# Editing a helical minibinder against a Phocaeicola cyclophilin-like protein

Target, a cyclophilin-like domain-containing protein from Phocaeicola: MSVIAVLLFVAVTSYGNNLGKAPIQFNKDKICNKSKTMERDTIKLHIGSKVFVAVLENNSSAMALKELLAKCNVTVEMSDYAHMEKVGTLGVRLPRNDEWIQTDSGDLILYQGHYMVIYYDRNSYSLTRLGKIINVTQDELKNALGKGNVTVVLSLE

Starting minibinder, 63 residues: DEEILFRIKRNVASRRLYERYEAKGRSEEFKKAFRAFFAKYPDGSPEQEDFERFLASLEAALQ

Computed backbone of the complex, before any changes:
């Protein structure tokens, strides 16, 4: 009996279209459970044993990052620069939306379309916002990132 | 990475000049010029000399 529940999710599958797959009248579909309006997308950053949550920016760069993470996690090997940021390549290129911005602790930045930057102090430049780590102090973030190189795993979950 | 080190040099000079524009209420002029300049480099970064000339022109316009 439990097999039908799995198929139902898949068969209703075409995401919110109430299509001809409808003969499967399993009415507990995602559409019936439509969630919040104006939700901000989030991602996870795994740094050592800690997990941080970042809210994504509403732009094509951040949406491309979300789509990348929907396929698999991304590991970023980061180095420290100027005692204000960690930088590593994503290994892929994302759309650029560079604007003059002022960064602060927790800001996630795309540089040159393929560098991920985590700021833990202030900077200003022509950069693309990806998102911001929330519910964290500067000291907590700095402690998790450490003084040198750091490995950060990005995920949706 | 050499590109990140070059960017850090550009950061310092850019931030100092931005603060001067902002103090005169001209931050939108600065941002417009920056957008126009970097639009010339969609796939990379400017050469350092081109960037320095760009900043010099913004500094001259501030006078």
């Amino acid at each position: 009996m439990s097999v039908i529940a799995v198929l139902l999710f898949v068969a209703v599958t075409s995401y919110g279209n109430n299509l001809g797959k409808a003969p499967i009248q399993f009415n507990k579909d995602k559409i019936c459970n439509k969630s919040k309006t104006m939700e901000r997308d989030t991602i996870k950053l795994h740094i050592g044993s800690k997990v941080f949550v970042a809210v994504l920016e509403n732009n094509s760069s951040a949406m491309a990052l979300k789509e990348l993470l929907a396929k698999c996690n991304v590991t970023v090997e980061m180095s420290d620069y100027a005692h204000m940021e960690k930088v590593g390549t994503l290994g892929v290129r994302l759309p650029r939306n560079d604007e003059w911005i002022q960064t602060d602790s927790g800001d996630l930045i795309l540089y040159q379309g393929h560098y991920m930057v985590i700021y833990y102090d202030r900077n200003s430049y022509s950069l693309t916002r990806l998102g911001k780590i929330i519910n964290v102090t500067q000291d907590e973030l700095k402690n998790a990132l450490g003084k040198g190189n750091v490995t950060v795993v990005l995920s949706l979950e | 990475d050499e590109e990140i080190l070059f960017r850090i040099k550009r950061n310092v000079a850019s931030r100092r000049l931005y603060e001067r524009y902002e103090a005169k209420g001209r931050s939108e002029e600065f941002k417009k010029a920056f957008r126009a300049f970097f639009a010339k480099y969609p796939d990379g970064s400017p050469e350092q000399e081109d960037f320095e000339r760009f900043l010099a022109s913004l500094e001259a316009a501030l006078q």

The site consists mostly of strand residues and is rich in aromatic side chains. The binder's first helix runs past the target's Tyr81, Tyr111, Glu85, Tyr125 and Trp100. Its second helix also meets Trp100 and Tyr125, and the following loop reaches the target's Arg96 and Gln112.

All structures and binding outcomes here are computed, and none has been measured. Each round edits the incumbent, the best design so far, and is compared with it.

## Round 1: R7Q

Arg7, in the binder's first helix, forms a salt bridge with the target's Glu85, hydrogen-bonds to its Tyr119 and lies against its Tyr111 and Tyr125. With glutamine here, predicted affinity falls sharply. The variant has no reliable placement on the target, probably because the shorter, neutral side chain cannot supply the salt bridge. The starting design remains the incumbent.

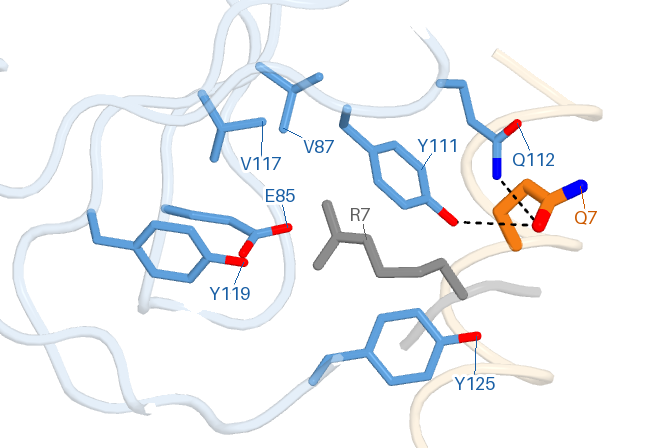
R7Q beside target residues Glu85, Tyr111, Tyr119 and Tyr125, with the old side chain gray, the new one orange and the target's residues blue. In every panel, a dashed line is a polar contact in that particular model; the discussion ignores those that don't recur across predictions.

## Round 2: S14V and D43L

The binder's Ser14, in the first helix, touches the target's Trp100 and Tyr125, while loop residue Asp43 only grazes the target's Arg93 and Arg96. Making both hydrophobic is strongly disfavored by the calculation, and no dependable complex emerges. Branched valine may crowd the rings, or leucine may forfeit a charge attraction, but the two effects cannot be separated.

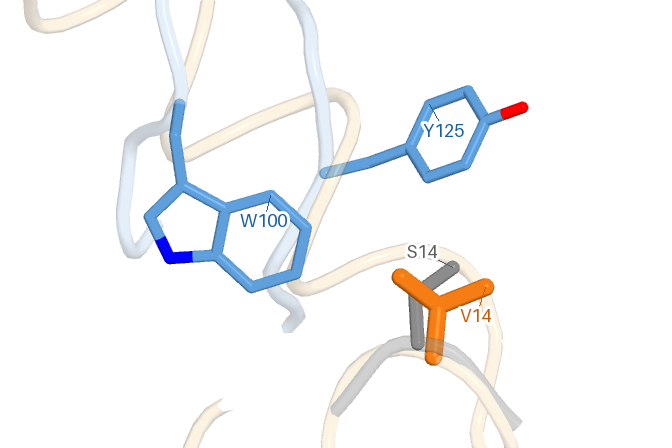
S14V, overlaid on the earlier design's pose, with target residues Trp100 and Tyr125.

## Round 3: N11S and G44D

Asn11, in the first helix, hydrogen-bonds to the target's Asn123 and rests against both it and Tyr125. The backbone of binder loop residue Gly44 hydrogen-bonds to the target's Gln112. Together, the edits are predicted to improve binding, and both enter the incumbent.

Ser11 keeps the bond to Asn123 and the contact with Tyr125. Asp44 loses the backbone bond and only brushes Arg96 and Gln112. The binder's Phe51, in the third helix, now reaches Tyr125, while its Ser14 leaves that ring and its Asp1 stops packing against the target's Tyr115. A smaller residue at 11 may let the helices settle differently, though this round cannot apportion credit.

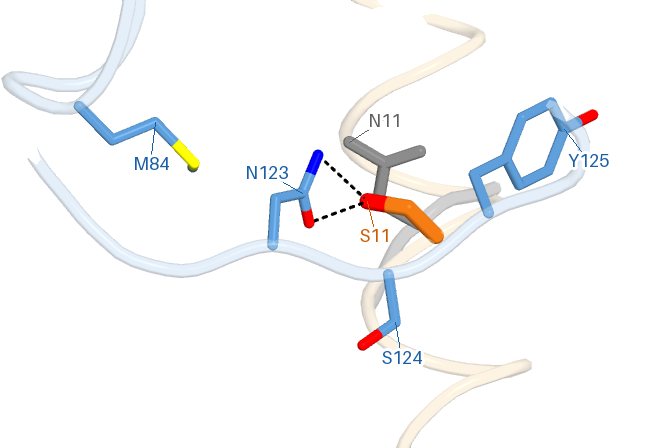
N11S with target residues Met84, Asn123, Ser124 and Tyr125.

## Round 4: S11N

This edit restores asparagine where Ser11 bonds to the target's Asn123 and touches its Tyr125, leaving the binder's Asp44 in place. The predicted effect is strongly negative, and the bound arrangement becomes uncertain. Asp44 alone therefore does not account for the previous gain. In this background serine matters, plausibly because it offers a hydrogen bond with little bulk.

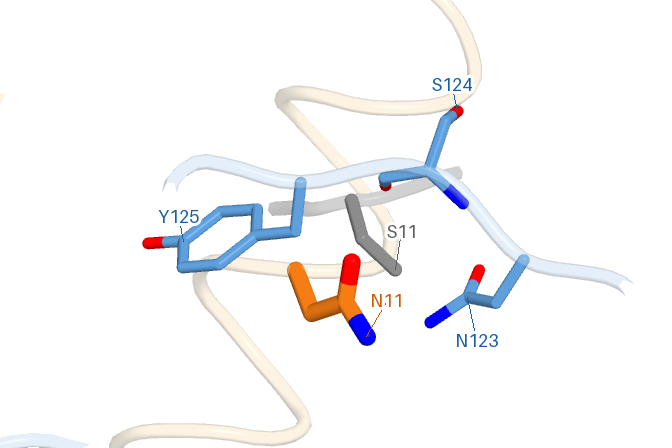
S11N with target residues Asn123, Ser124 and Tyr125.

## Round 5: F34W and D43G

Phe34, in the second helix, sits against the target's Trp100, and the binder's Asp43 lies at the fringe of the target's Arg93, Arg96 and Gln112. The pair of edits is predicted to be very damaging.

Trp34 keeps Trp100, adds the target's Tyr125 and Ser126, and hydrogen-bonds to the latter, while Gly43 just skims Arg96. However, the binder's Glu3 and Ile4 both lose the target's Tyr111. The larger ring may shift the binder, or glycine may loosen the loop. Added local contacts do not guarantee a better interface.

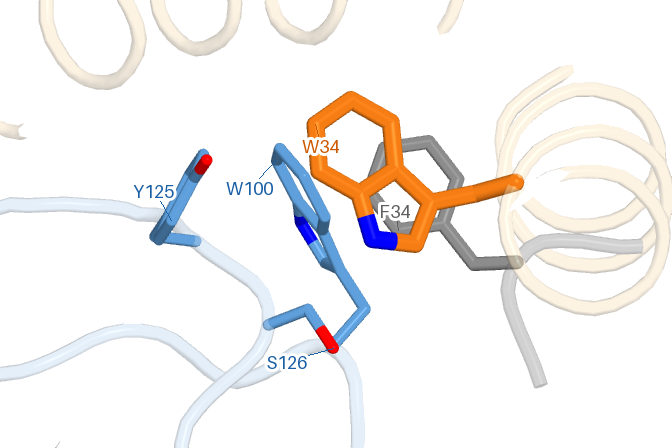
F34W with target residues Trp100, Tyr125 and Ser126.

## Round 6: L5A and S14N

In the first helix, Leu5 leans on the target's Tyr81 and Ser14 on its Trp100. Predicted affinity drops steeply when both are replaced, and the binder finds no well-defined position. Alanine removes hydrophobic surface and asparagine adds bulk beside Trp100, so either could be responsible.

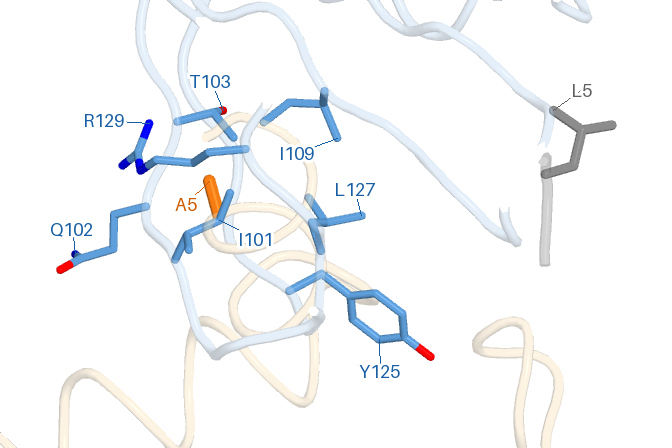
L5A, superposed on the earlier design's pose, with target residues including Gln102, Tyr125 and Leu127.

## Round 7: F30I

Phe30, in the second helix, is among the binder residues surrounding the target's Trp100. Isoleucine here is predicted to impair binding severely, and no trustworthy complex results. Although it is hydrophobic, it probably cannot match the reach and flat face of a phenyl ring.

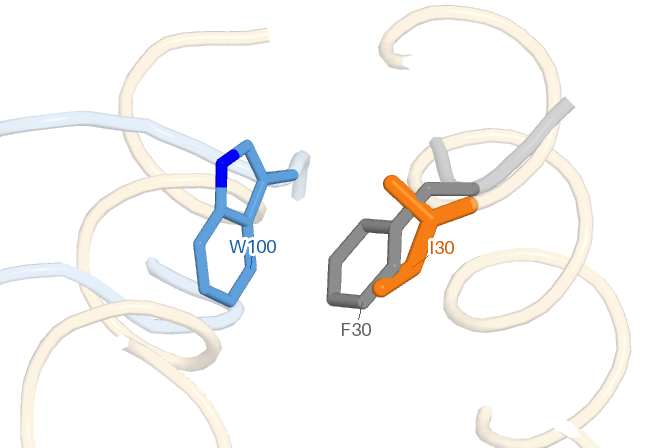
F30I, laid onto the earlier design's pose, with target residue Trp100.

## Round 8: D44Y

The binder's loop residue Asp44 makes only marginal contact with the target's Arg96 and Gln112. The calculation strongly disfavors tyrosine, leaving the binding mode unresolved. Such light contacts do not explain so large a loss, though a bulky ring might disturb the loop.

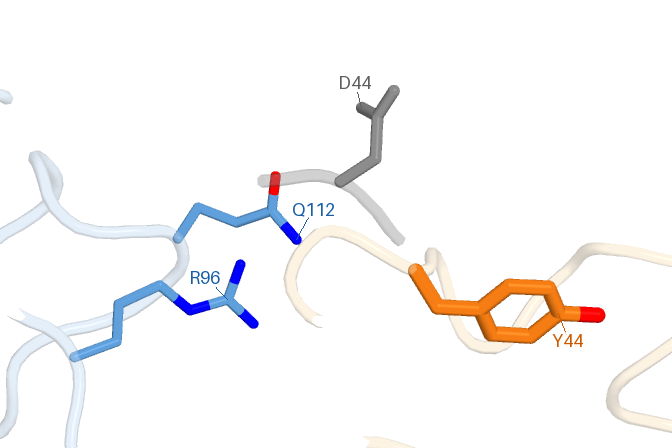
D44Y, overlaid on the earlier design's pose, with target residues Arg96 and Gln112.

## Round 9: L5M

Leu5, which contacts the target's Tyr81, now changes alone, to another hydrophobic residue. The predicted effect is large and negative, with no reliable docking. Leucine's branched shape may matter, which would also fit the earlier alanine variant, but one ring contact is a thin explanation.

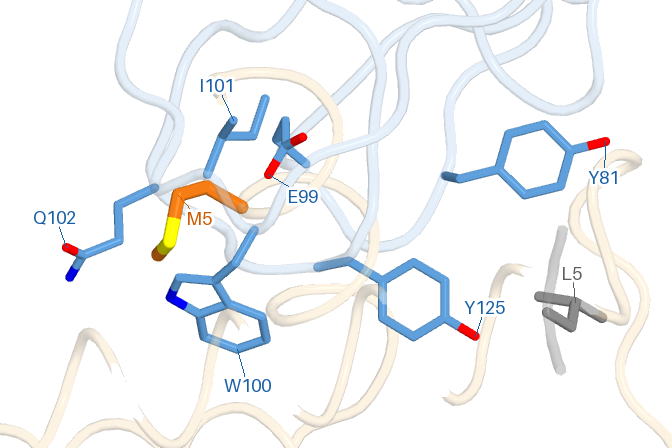
L5M, superposed on the earlier design's pose, with target residues including Tyr81, Trp100 and Tyr125.

## Round 10: R7E

This edit reverses the charge of Arg7, which pairs with the target's Glu85 amid its Tyr111, Tyr119 and Tyr125. Predicted affinity falls by a wide margin.

Glu7 hydrogen-bonds to Tyr111 and Tyr125, but the links to Glu85 and Tyr119 are gone. The binder's Glu3 and Arg10 also lose their bonds to Tyr111. Together with the glutamine result, this suggests that the position needs a long, positive side chain.

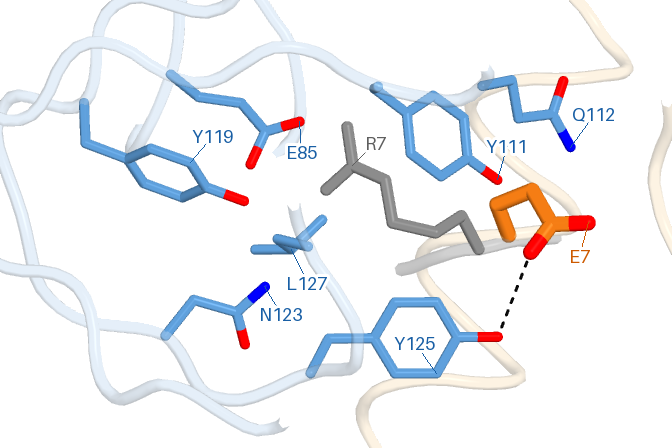
R7E with target residues including Glu85, Tyr111, Tyr119 and Tyr125.

## Round 11: Y18K

Tyr18, late in the first helix, lies against the target's Trp100. Lysine in its place is predicted to be highly damaging. Lys18 still touches Trp100, but the binder's Ile8 loses the target's Ala82 and its Arg15 loses the target's Ser124. A flexible chain may brace the helix less well than a ring does.

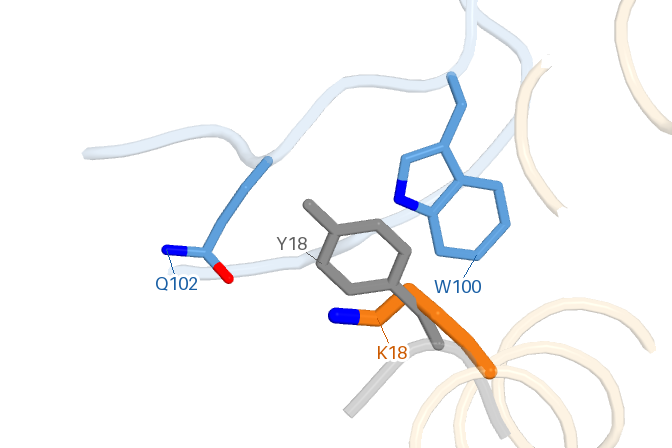
Y18K with target residues Trp100 and Gln102.

## Round 12: Y18R

Arginine next replaces Tyr18 beside the target's Trp100. This edit is predicted to impair binding greatly, and the binder's placement is uncertain. Arginine can stack on tryptophan, but as with lysine, a flexible cation seems a poor substitute for an aromatic side chain here.

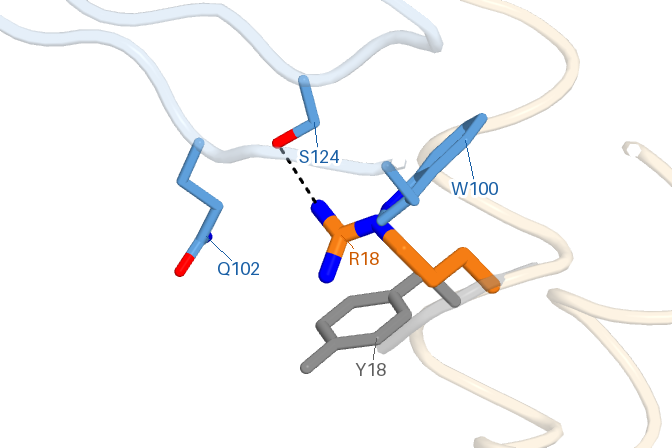
Y18R with target residues Trp100, Gln102 and Ser124.

## Round 13: R15V and F38L

Arg15, in the first helix, touches the target's Ser124, and Phe38, in the second, covers its Tyr125 and Ser126. The combination is heavily disfavored by the calculation and yields no credible complex. Both replacements are smaller and may leave gaps along this stretch of strand, but neither is tested alone.

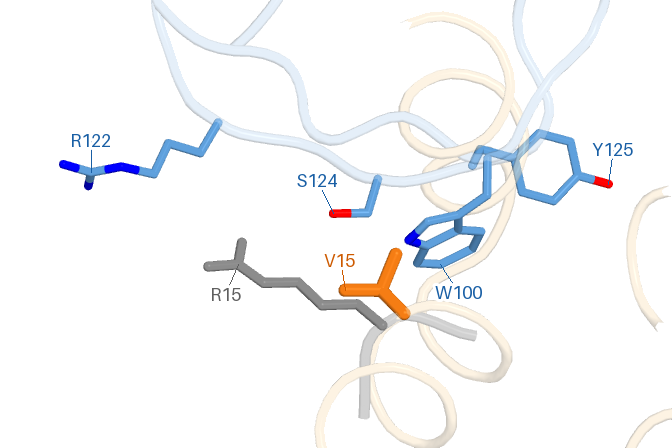
R15V, laid onto the earlier design's pose, with target residues Trp100, Arg122, Ser124 and Tyr125.

## Round 14: S11Y

Tyrosine replaces Ser11, which bonds to the target's Asn123 and contacts its Tyr125. Predicted affinity plunges, and no stable placement is identified. A hydroxyl alone is apparently insufficient. The asparagine and tyrosine results both suggest that space here is tight.

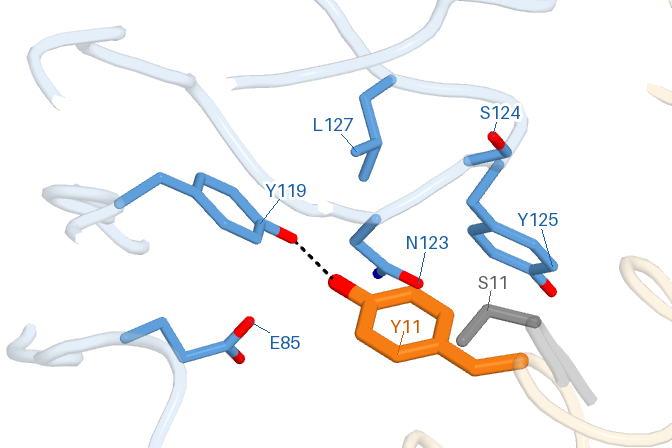
S11Y with target residues including Asn123, Ser124 and Tyr125.

## Round 15: Y18W

Tryptophan replaces Tyr18 at its contact with the target's Trp100. The edit is predicted to be advantageous and joins the incumbent.

Trp18 keeps that contact. The binder's Ser11 gains a hydrogen bond to the backbone of the target's Ser124, and its Arg35 now packs against the target's Glu99, although its Arg10 gives up bonds to the target's Tyr111 and Tyr125. The broader ring probably covers Trp100 more fully, consistent with the losses predicted for lysine and arginine.

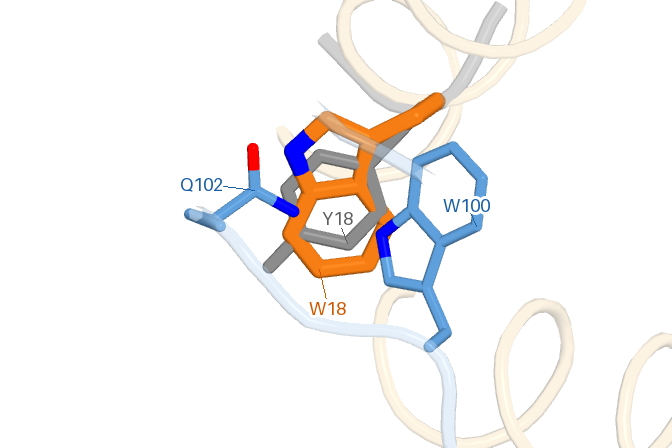
Y18W with target residues Trp100 and Gln102.

## Round 16: I4Y and R10K

In the first helix, Ile4 nestles among the target's Tyr81, Val87, Tyr111 and Tyr115, and Arg10 rests on its Tyr125. The predicted effect of the two edits is strongly negative.

Lys10 retains Tyr125, and Tyr4 keeps the old partners except Tyr111. The binder's Glu3 also loses Tyr111, and its Ile8 loses Tyr81. Tyrosine may be too large for this pocket, but a contribution from lysine cannot be excluded.

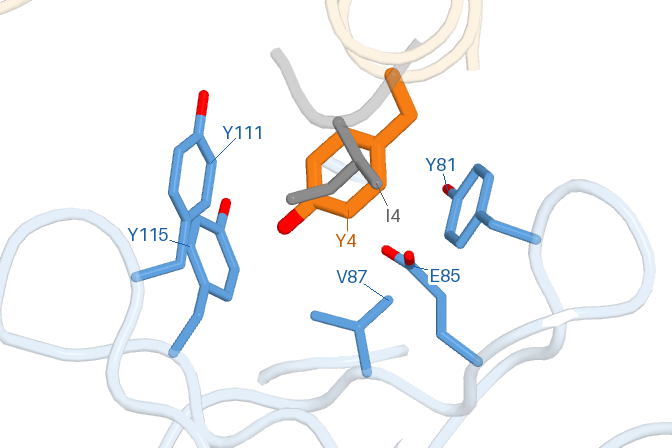
I4Y with target residues Tyr81, Glu85, Val87, Tyr111 and Tyr115.

## The resulting design

The best design overall carries N11S, G44D and Y18W. It is predicted to bind much better than the start, and its interface is modelled with confidence.

Final sequence: DEEILFRIKRSVASRRLWERYEAKGRSEEFKKAFRAFFAKYPDDSPEQEDFERFLASLEAALQ

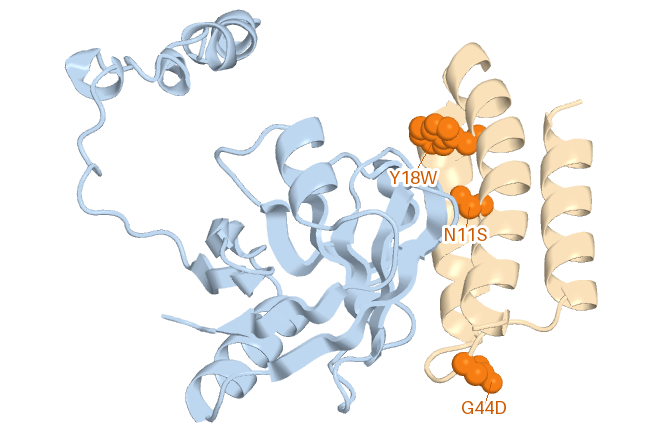
The final complex, with the target pale blue, the binder pale orange and side chains that differ from the start shown as orange spheres.

## What the predictions favor against this target

The predictions favor a long cation at binder position 7, where arginine pairs with the target's Glu85, and a small hydrogen-bonding residue at 11, where serine meets the target's Asn123 and Ser124. Around the target's Trp100 they favor aromatic rings, with tryptophan preferred at binder position 18 and phenylalanine at 30. Leucine is preferred to methionine at position 5, beside the target's Tyr81.

The binder's Ile4, Ser14, Phe34 and Phe38 also carry the modelled interface and are reasonable to keep, although they change only in paired edits. The same caution applies to its Arg10, Arg15 and Asp43, and a benefit from Asp44 itself is not established.

The calculations argue against a neutral or acidic residue at 7, added bulk at 11, flexible cations at 18, isoleucine at 30 and tyrosine at 44. Several disfavored variants that still dock also loosen the first helix's hold on the target's Tyr111, so an edit is best judged across the whole interface.